The site on this winged helix-turn-helix transcriptional regulator from Actinomycetes poses a mixed chemical problem. Its helices present aliphatic and aromatic side chains, with charged and polar groups close by. A nanobody has to cover the greasy surface without burying polar groups that then have no partner. Every structure and outcome here is a model's prediction, and none comes from an assay.

Target sequence: MHSDQQICRTSQDAIEFIGRRWVGVVLIAGYLGASRFSEYRRFSAGISDRVLAQRLRELEQHGLIERTVVPTMPVQISYAPTPRGRSLVQALQPLVDWWHELPTPLTDAPTTPRESADTAGTGPRRS

Starting nanobody: QVQLVESGGRLVQTGGSLRLSCAASGDTSSIYQMGWFRQAPGKEREFVAAINFIMYFAYYADSVAGRFTISRDNAKNTVALQMNSLKPEDTAIYYCAAGVGEESIFEFAYWGQGTQVTVSS

Backbone model:
Amino acid sequence: MHSDQQICRTSQDAIEFIGRRWVGVVLIAGYLGASRFSEYRRFSAGISDRVLAQRLRELEQHGLIERTVVPTMPVQISYAPTPRGRSLVQALQPLVDWWHELPTPLTDAPTTPRESADTAGTGPRRS
Amino acid sequence: QVQLVESGGRLVQTGGSLRLSCAASGDTSSIYQMGWFRQAPGKEREFVAAINFIMYFAYYADSVAGRFTISRDNAKNTVALQMNSLKPEDTAIYYCAAGVGEESIFEFAYWGQGTQVTVSS
Repeated sequence: MHSDQQICRTSQDAIEFIGRRWVGVVLIAGYLGASRFSEYRRFSAGISDRVLAQRLRELEQHGLIERTVVPTMPVQISYAPTPRGRSLVQALQPLVDWWHELPTPLTDAPTTPRESADTAGTGPRRS
Repeated sequence: QVQLVESGGRLVQTGGSLRLSCAASGDTSSIYQMGWFRQAPGKEREFVAAINFIMYFAYYADSVAGRFTISRDNAKNTVALQMNSLKPEDTAIYYCAAGVGEESIFEFAYWGQGTQVTVSS
């Protein structure tokens, strides 16, 4: 309740939230079907286990991911996006599509390593 | 039915670069993701990289992150793997793989024949 009492839900807030390191990646991984901790880690190369656990906990606290304990032997823990979490990822789809559809520069990087695809600071992908 | 054909494998020197390509044909409309796996002699096949087609989400094994880049050319149903800063331990047969429709995000139902990459010292 207090998170939005005195404060507008501005576009700055949305961008600052989704732009926090690993937040978007972890949430999208769940949207795409990751459930076990190791699956999230596979989607997030370079993340430490400690940071991944922290991000999952934060997303759970924000109501975007639900942690489920399955009482098997051994106990299994699964993380899945909530309806609100899925809705957030779906709201990103137009941005992802827009980014993906940007034209690739006509002059490709001549050397493969250390390519500097600085064409407008956008990704080099095409759809 | 989906058919996958890899190309581009060859001998390169340590520190060199190589680009692999994989073309998908057949019923490609159901392809949900494409990726690369590799198998060195005497070792298990291991995941290298994949790209999901819904969110254009690319992900990598830790051993190649920062050195390899997967990309998609949607117009040709082709994915490419750009491999930079190659090391002898990257020597393997590289297999293209595709996942379809209702499978788990980590399942790949279709596989190519493989292309050999050899990195000399």

Residues are numbered sequentially along each chain, not by an antibody scheme, and all swaps are in the nanobody. The starting design is the current lead until a variant improves on it. Its CDR2 lies across the target's Val25, Ile28, Leu32 and Phe43 and reaches Gln93 and His100, while CDR3 covers the target's Leu32, Gly33, Glu39, Arg42 and Phe43.

## Variant 1

Tyr32 to Phe, Asn52 to Ser and Tyr59 to Lys together are predicted to impair binding severely. The model cannot place this variant with confidence. In the current lead, Asn52 rests on the target's Leu32 and Tyr59 on its Phe43, while Tyr32 has no steady partner. Shortening one contact residue and putting a charge in place of an aromatic ring could both be costly, but their effects cannot be separated.

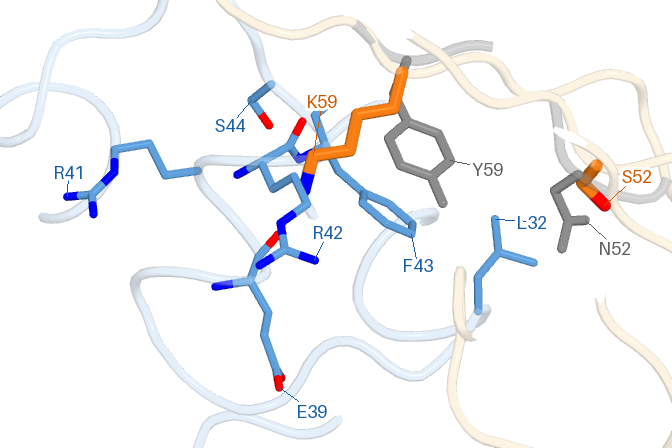
Tyr59 to Lys and Asn52 to Ser, overlaid on the earlier pose near the target's Leu32, Arg42 and Phe43, with old side chains gray, new ones orange and target residues blue. These views use one predicted model apiece and draw its polar contacts as dashes; some don't hold up in repeat predictions, and the text doesn't count them.

## Variant 2

With Tyr56 to Arg alone, the nanobody is much less likely to bind, by the model. Tyr56 lies against the target's His100, and with arginine no reliable pose emerges. A flexible, charged chain seems a poor substitute for a flat ring here.

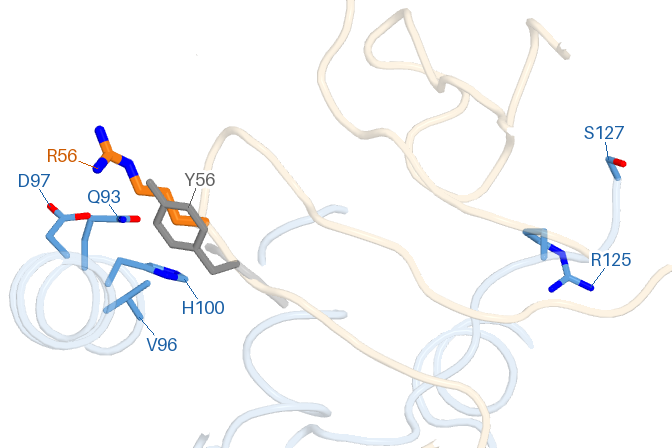
Tyr56 to Arg, with the target's Gln93, Val96, Asp97 and His100.

## Variant 3

Combining Ile54 to Thr, Tyr56 to His and Tyr59 to Phe is predicted to impair binding greatly. The pose is too uncertain to read. Ile54 bonds to the target's Gln93 through its backbone, which threonine could also do. The smaller, more polar ring at 56 is a plausible suspect, though it is not tested alone.

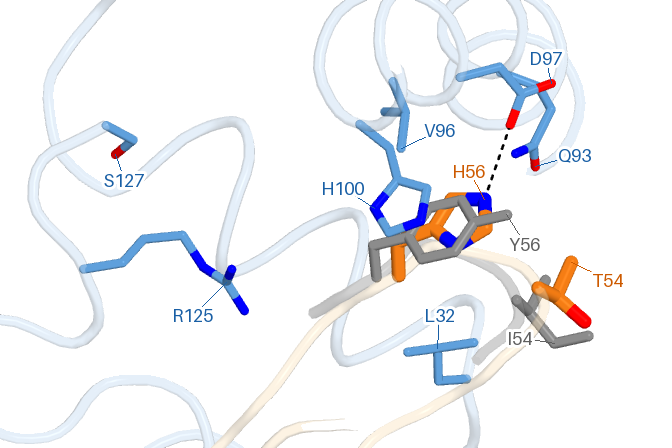
Tyr56 to His and Ile54 to Thr, near the target's Leu32, Gln93 and His100.

## Variant 4

Tyr56 to Asn leaves the nanobody less likely to bind, by the model. Asparagine still touches the target's His100 and even hydrogen-bonds to it, but the pose moves and the binder's Met55 loses the target's Tyr31. The new bond apparently does not repay the loss of the broad ring.

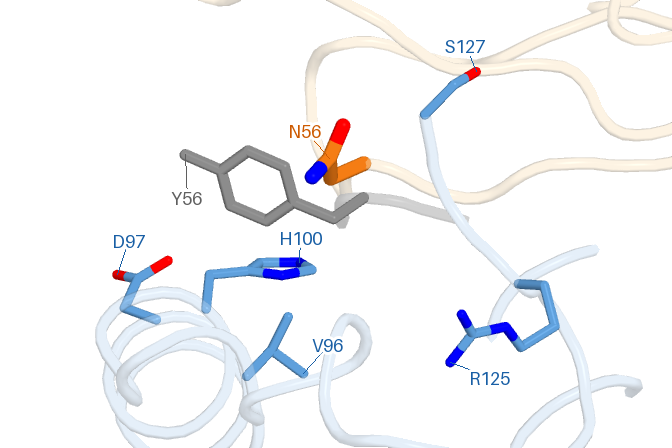
Tyr56 to Asn, beside the target's Val96, Asp97 and His100.

## Variant 5

Phe57 to Val, Tyr59 to Phe and Ile105 to Gly bring a large predicted impairment of binding. No dependable pose is found. All the original residues touch the target's Phe43, and Phe57 also covers its Val25, Ile28 and Leu32. Removing so much nonpolar bulk at once may leave this patch poorly covered.

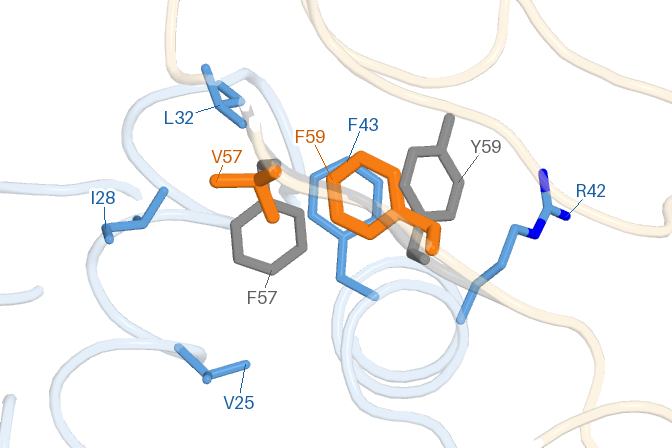
Phe57 to Val and Tyr59 to Phe, overlaid on the earlier pose by the target's Ile28, Leu32 and Phe43.

## Variant 6

Tyr59 to Thr is predicted to impair binding. Threonine keeps the contact with the target's Phe43 and adds Arg42, but the nanobody shifts and its Asp62 loses a hydrogen bond to the backbone of the target's Gly46. The larger ring may hold this edge in a better position.

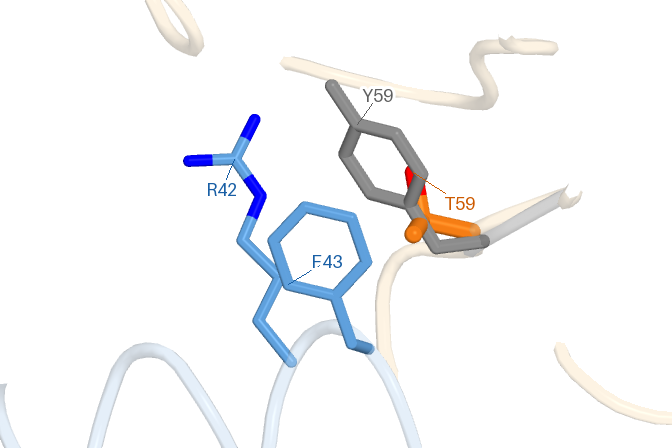
Tyr59 to Thr near the target's Arg42 and Phe43, with the old binder overlaid on the new pose.

## Variant 7

Tyr32 to Phe leaves predicted binding essentially unchanged, so the current lead stays. The pose moves, but neither ring at this CDR1 position holds a steady contact with the target. This suggests that the loss in variant 1 comes from the swaps at 52 or 59.

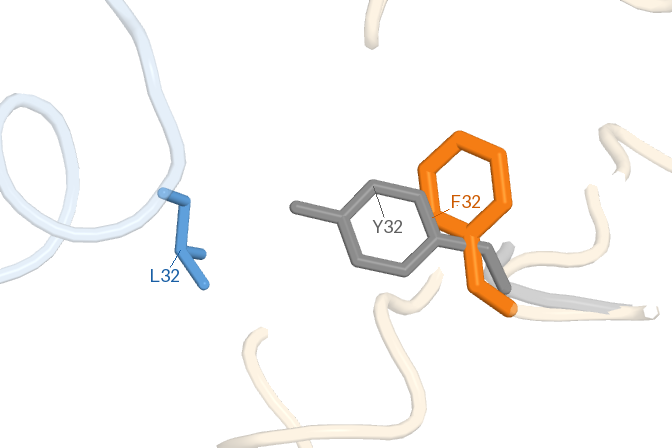
Tyr32 to Phe in the nanobody, shown with the target's Leu32.

## Variant 8

A variant carrying Asn52 to Asp, Tyr56 to Arg and Ile105 to Leu is far less likely to bind, by the model. Its placement is unresolved. Arg56 does comparable damage alone, so little can be learned about the other swaps, although a charge against the target's Leu32 is chemically unpromising.

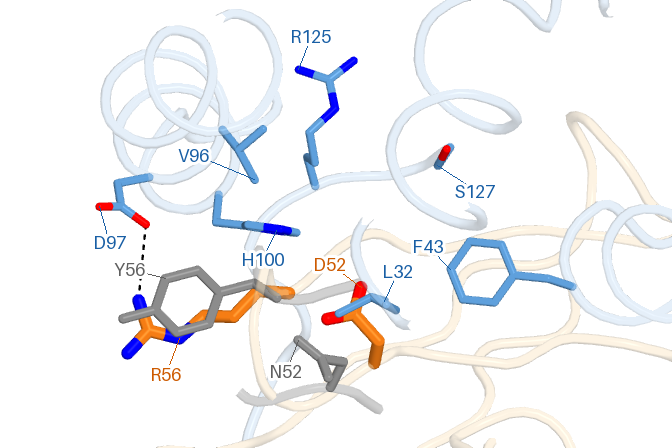
Tyr56 to Arg and Asn52 to Asp, with the target's Leu32, Phe43 and His100.

## Variant 9

Ile54 to Arg is predicted to improve binding, and this variant becomes the current lead. The backbone hydrogen bond to the target's Gln93 remains, and the new side chain adds contact with its Leu32. Arginine's hydrocarbon stem can lie on a leucine while its charged tip stays in water, which may explain the gain.

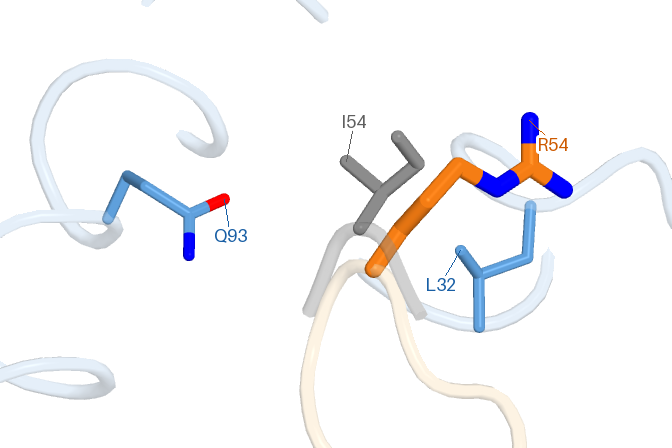
Ile54 to Arg, beside the target's Leu32 and Gln93.

## Variant 10

With Tyr32 to Asp, Phe57 to Ile and Ile105 to Ala, the nanobody is more likely to bind, by the model. All three swaps join Arg54 in the current lead. Ile57 keeps the target's Ile28 and Phe43 but gives up Val25 and Leu32. Ala105 leaves the target's Gly33, Ala34 and Phe43 to rest on Leu32, with a hydrogen bond between their backbones. Asp32 makes no steady contact.

The nanobody also settles differently. Tyr56 now touches and hydrogen-bonds to the target's Asp97, and Tyr60 pairs backbone to backbone with its Arg42. Meanwhile Arg54 loses the target's Leu32, and Met55 loses Tyr31 and Val89. Smaller side chains may let the backbones approach and bond, but no single swap can take the credit.

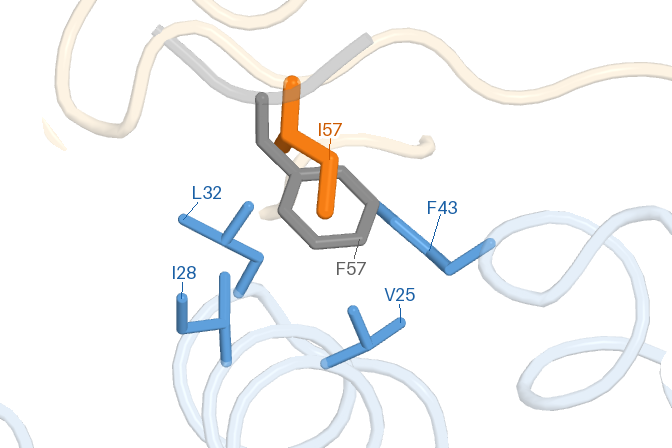
Phe57 to Ile, among the target's Val25, Ile28, Leu32 and Phe43.

## Variant 11

Met55 to Phe makes the nanobody neither more nor less likely to bind, by the model, and Met55 is kept. The ring retains the target's Ile28 and Leu32 and adds Tyr31, Val89 and Gln93. As the pose adjusts, Ser104 bonds to the backbone of the target's Leu32, while Tyr56 loses its packing against Asp97. There is apparently room for a ring, with no net benefit.

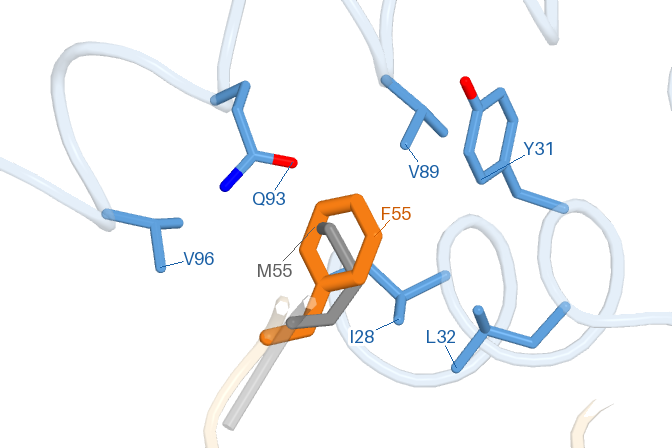
Met55 to Phe, with the target's Ile28, Tyr31, Leu32, Val89 and Gln93.

## Variant 12

Asn52 to Thr, Tyr56 to Phe and Ser104 to Tyr are predicted to impair binding sharply. Thr52 still meets the target's Leu32, and Tyr104 finds no steady partner where serine grazed Leu32 and Gly33. Phe56 keeps the target's Val96 and His100 but, lacking a hydroxyl, loses Asp97.

In the shifted pose, backbone bonds from position 54 to the target's Gln93 and from Tyr60 to its Arg42 also vanish. Met55 trades the target's Leu32 for Val89 and Gln93, and Arg54 regains Leu32. The lost hydrogen bonds probably outweigh the new packing, though the responsible swap is not isolated.

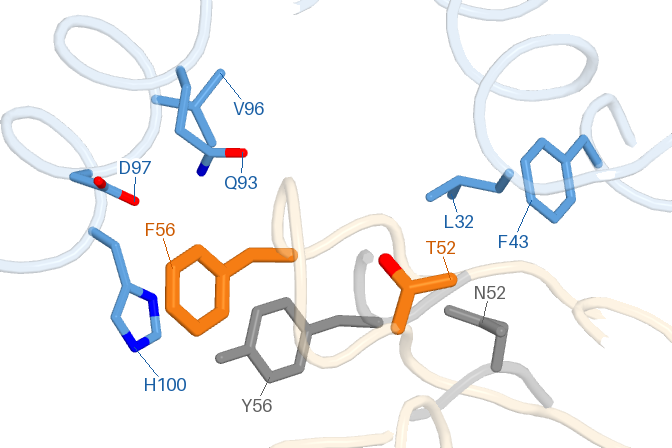
Tyr56 to Phe and Asn52 to Thr, near the target's Leu32, Val96, Asp97 and His100.

## Variant 13

Predicted binding holds about level with Phe106 to Leu, and the swap is not adopted. Phenylalanine covers the target's Gly33, Ala34, Glu39, Arg42 and Phe43, whereas leucine only brushes Glu39. The pose moves and the binder's Asp62 gains packing against the target's Arg41. These contacts do not explain why the loss costs so little.

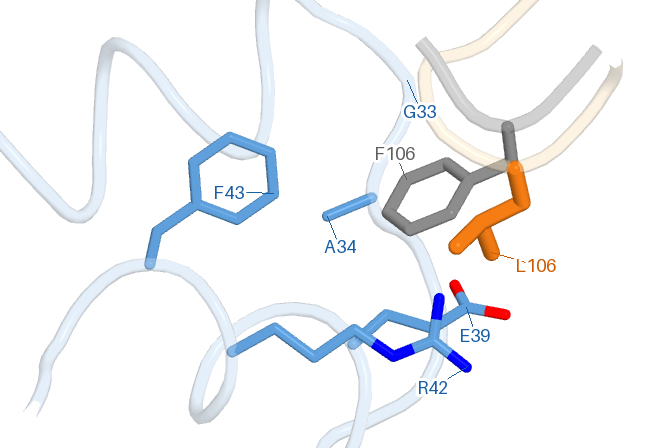
Phe106 to Leu, with the target's Gly33, Ala34, Glu39, Arg42 and Phe43.

## Variant 14

Met55 to Val makes the nanobody far less likely to bind, by the model. Valine touches the same target residues, Ile28 and Leu32, so the contacts do not account for the drop. Since phenylalanine is tolerated, the position may need more reach than a short, branched side chain offers.

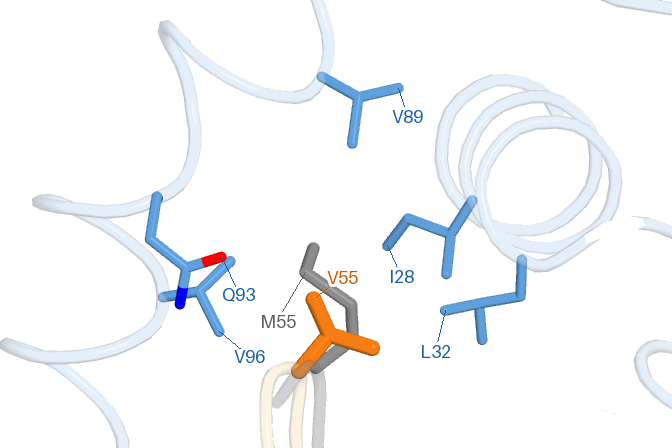
Met55 to Val, facing the target's Ile28, Leu32, Val89 and Val96.

## Variant 15

Arg54 to Tyr, Tyr56 to Ala and Ile57 to Thr are predicted to impair binding heavily. The model settles on no trustworthy pose. Alanine removes the side chain that meets the target's Val96, Asp97 and His100, and threonine brings a hydroxyl toward its nonpolar Ile28 and Phe43. Either could contribute, as could the ring at 54.

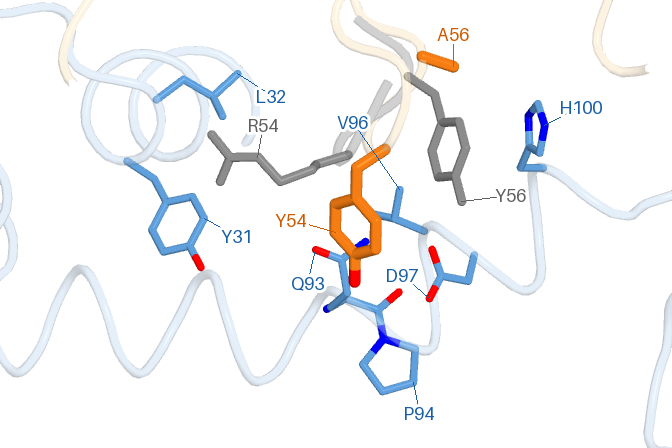
Arg54 to Tyr and Tyr56 to Ala, overlaid on the earlier pose near the target's Gln93, Asp97 and His100.

## Variant 16

With Arg54 to Leu, Ile57 to Thr and Ala105 to Met, the nanobody is much less likely to bind, by the model. The pose shifts, though Leu54 preserves the backbone bond to the target's Gln93. Thr57 only skims the target's Ile28, Leu32 and Phe43, and Met105 touches Leu32 without the backbone hydrogen bond. Looser packing and the missing bond may share the blame.

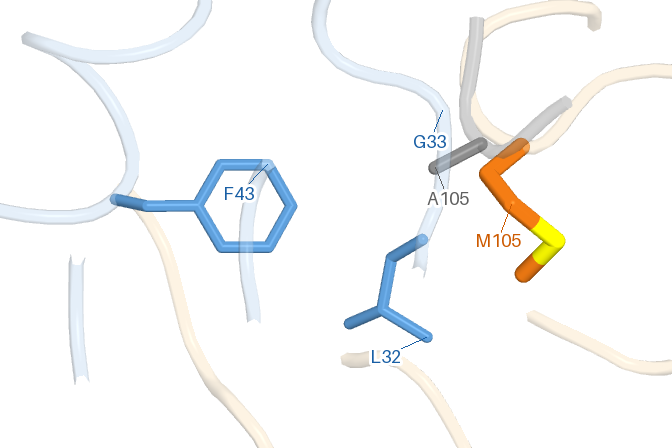
Ala105 to Met, beside the target's Leu32, Gly33 and Phe43.

## Variant 17

Ile57 to Ala is predicted to impair binding. Alanine keeps the target's Phe43 but no longer reaches Ile28, and renewed contact between the binder's Met55 and the target's Tyr31 does not compensate. A methyl group appears too small for this space.

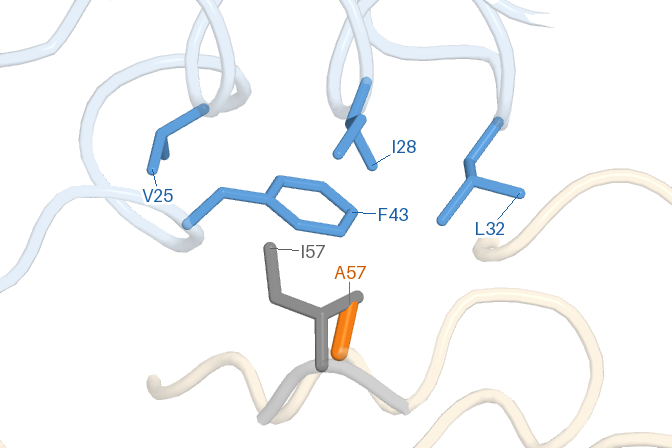
Ile57 to Ala, with the target's Val25, Ile28, Leu32 and Phe43.

## The resulting design

The best design is variant 10, which differs from the start by Tyr32 to Asp, Ile54 to Arg, Phe57 to Ile and Ile105 to Ala. The model places it confidently and finds it far more likely to bind than the starting nanobody.

Final sequence: QVQLVESGGRLVQTGGSLRLSCAASGDTSSIDQMGWFRQAPGKEREFVAAINFRMYIAYYADSVAGRFTISRDNAKNTVALQMNSLKPEDTAIYYCAAGVGEESAFEFAYWGQGTQVTVSS

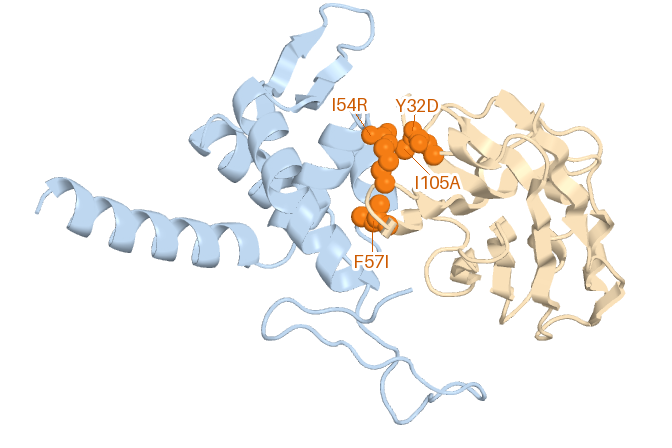
The whole final complex, with the target pale blue, the binder pale orange and side chains that differ from the start as orange spheres.

## What this target wants

The predictions favor nonpolar cover over the target's Ile28, Leu32 and Phe43, supplied largely by CDR2. Binder position 55 does best with a long or broad hydrophobic side chain, methionine or phenylalanine. Position 57 needs some nonpolar bulk, with isoleucine preferred to alanine. Tyrosine is favored at 59, against the target's Arg42 and Phe43, and especially at 56, where it meets Val96 and His100 and bonds to Asp97.

Around that center, the preferred pose has hydrogen bonds from the backbones of binder positions 54, 60 and 105 to the target's Gln93, Arg42 and Leu32, respectively. Asp62 adds a salt bridge to the target's Arg41. Arginine is favored over isoleucine at 54, and alanine fits at 105, though it is tested only alongside other swaps. Position 32 makes no steady contact, and 106 tolerates leucine.

The predictions argue against arginine or asparagine at 56, valine at 55, alanine at 57 and threonine at 59. They also caution against judging a swap by the contacts it adds, since a side chain can gain partners while predicted binding stays level or falls.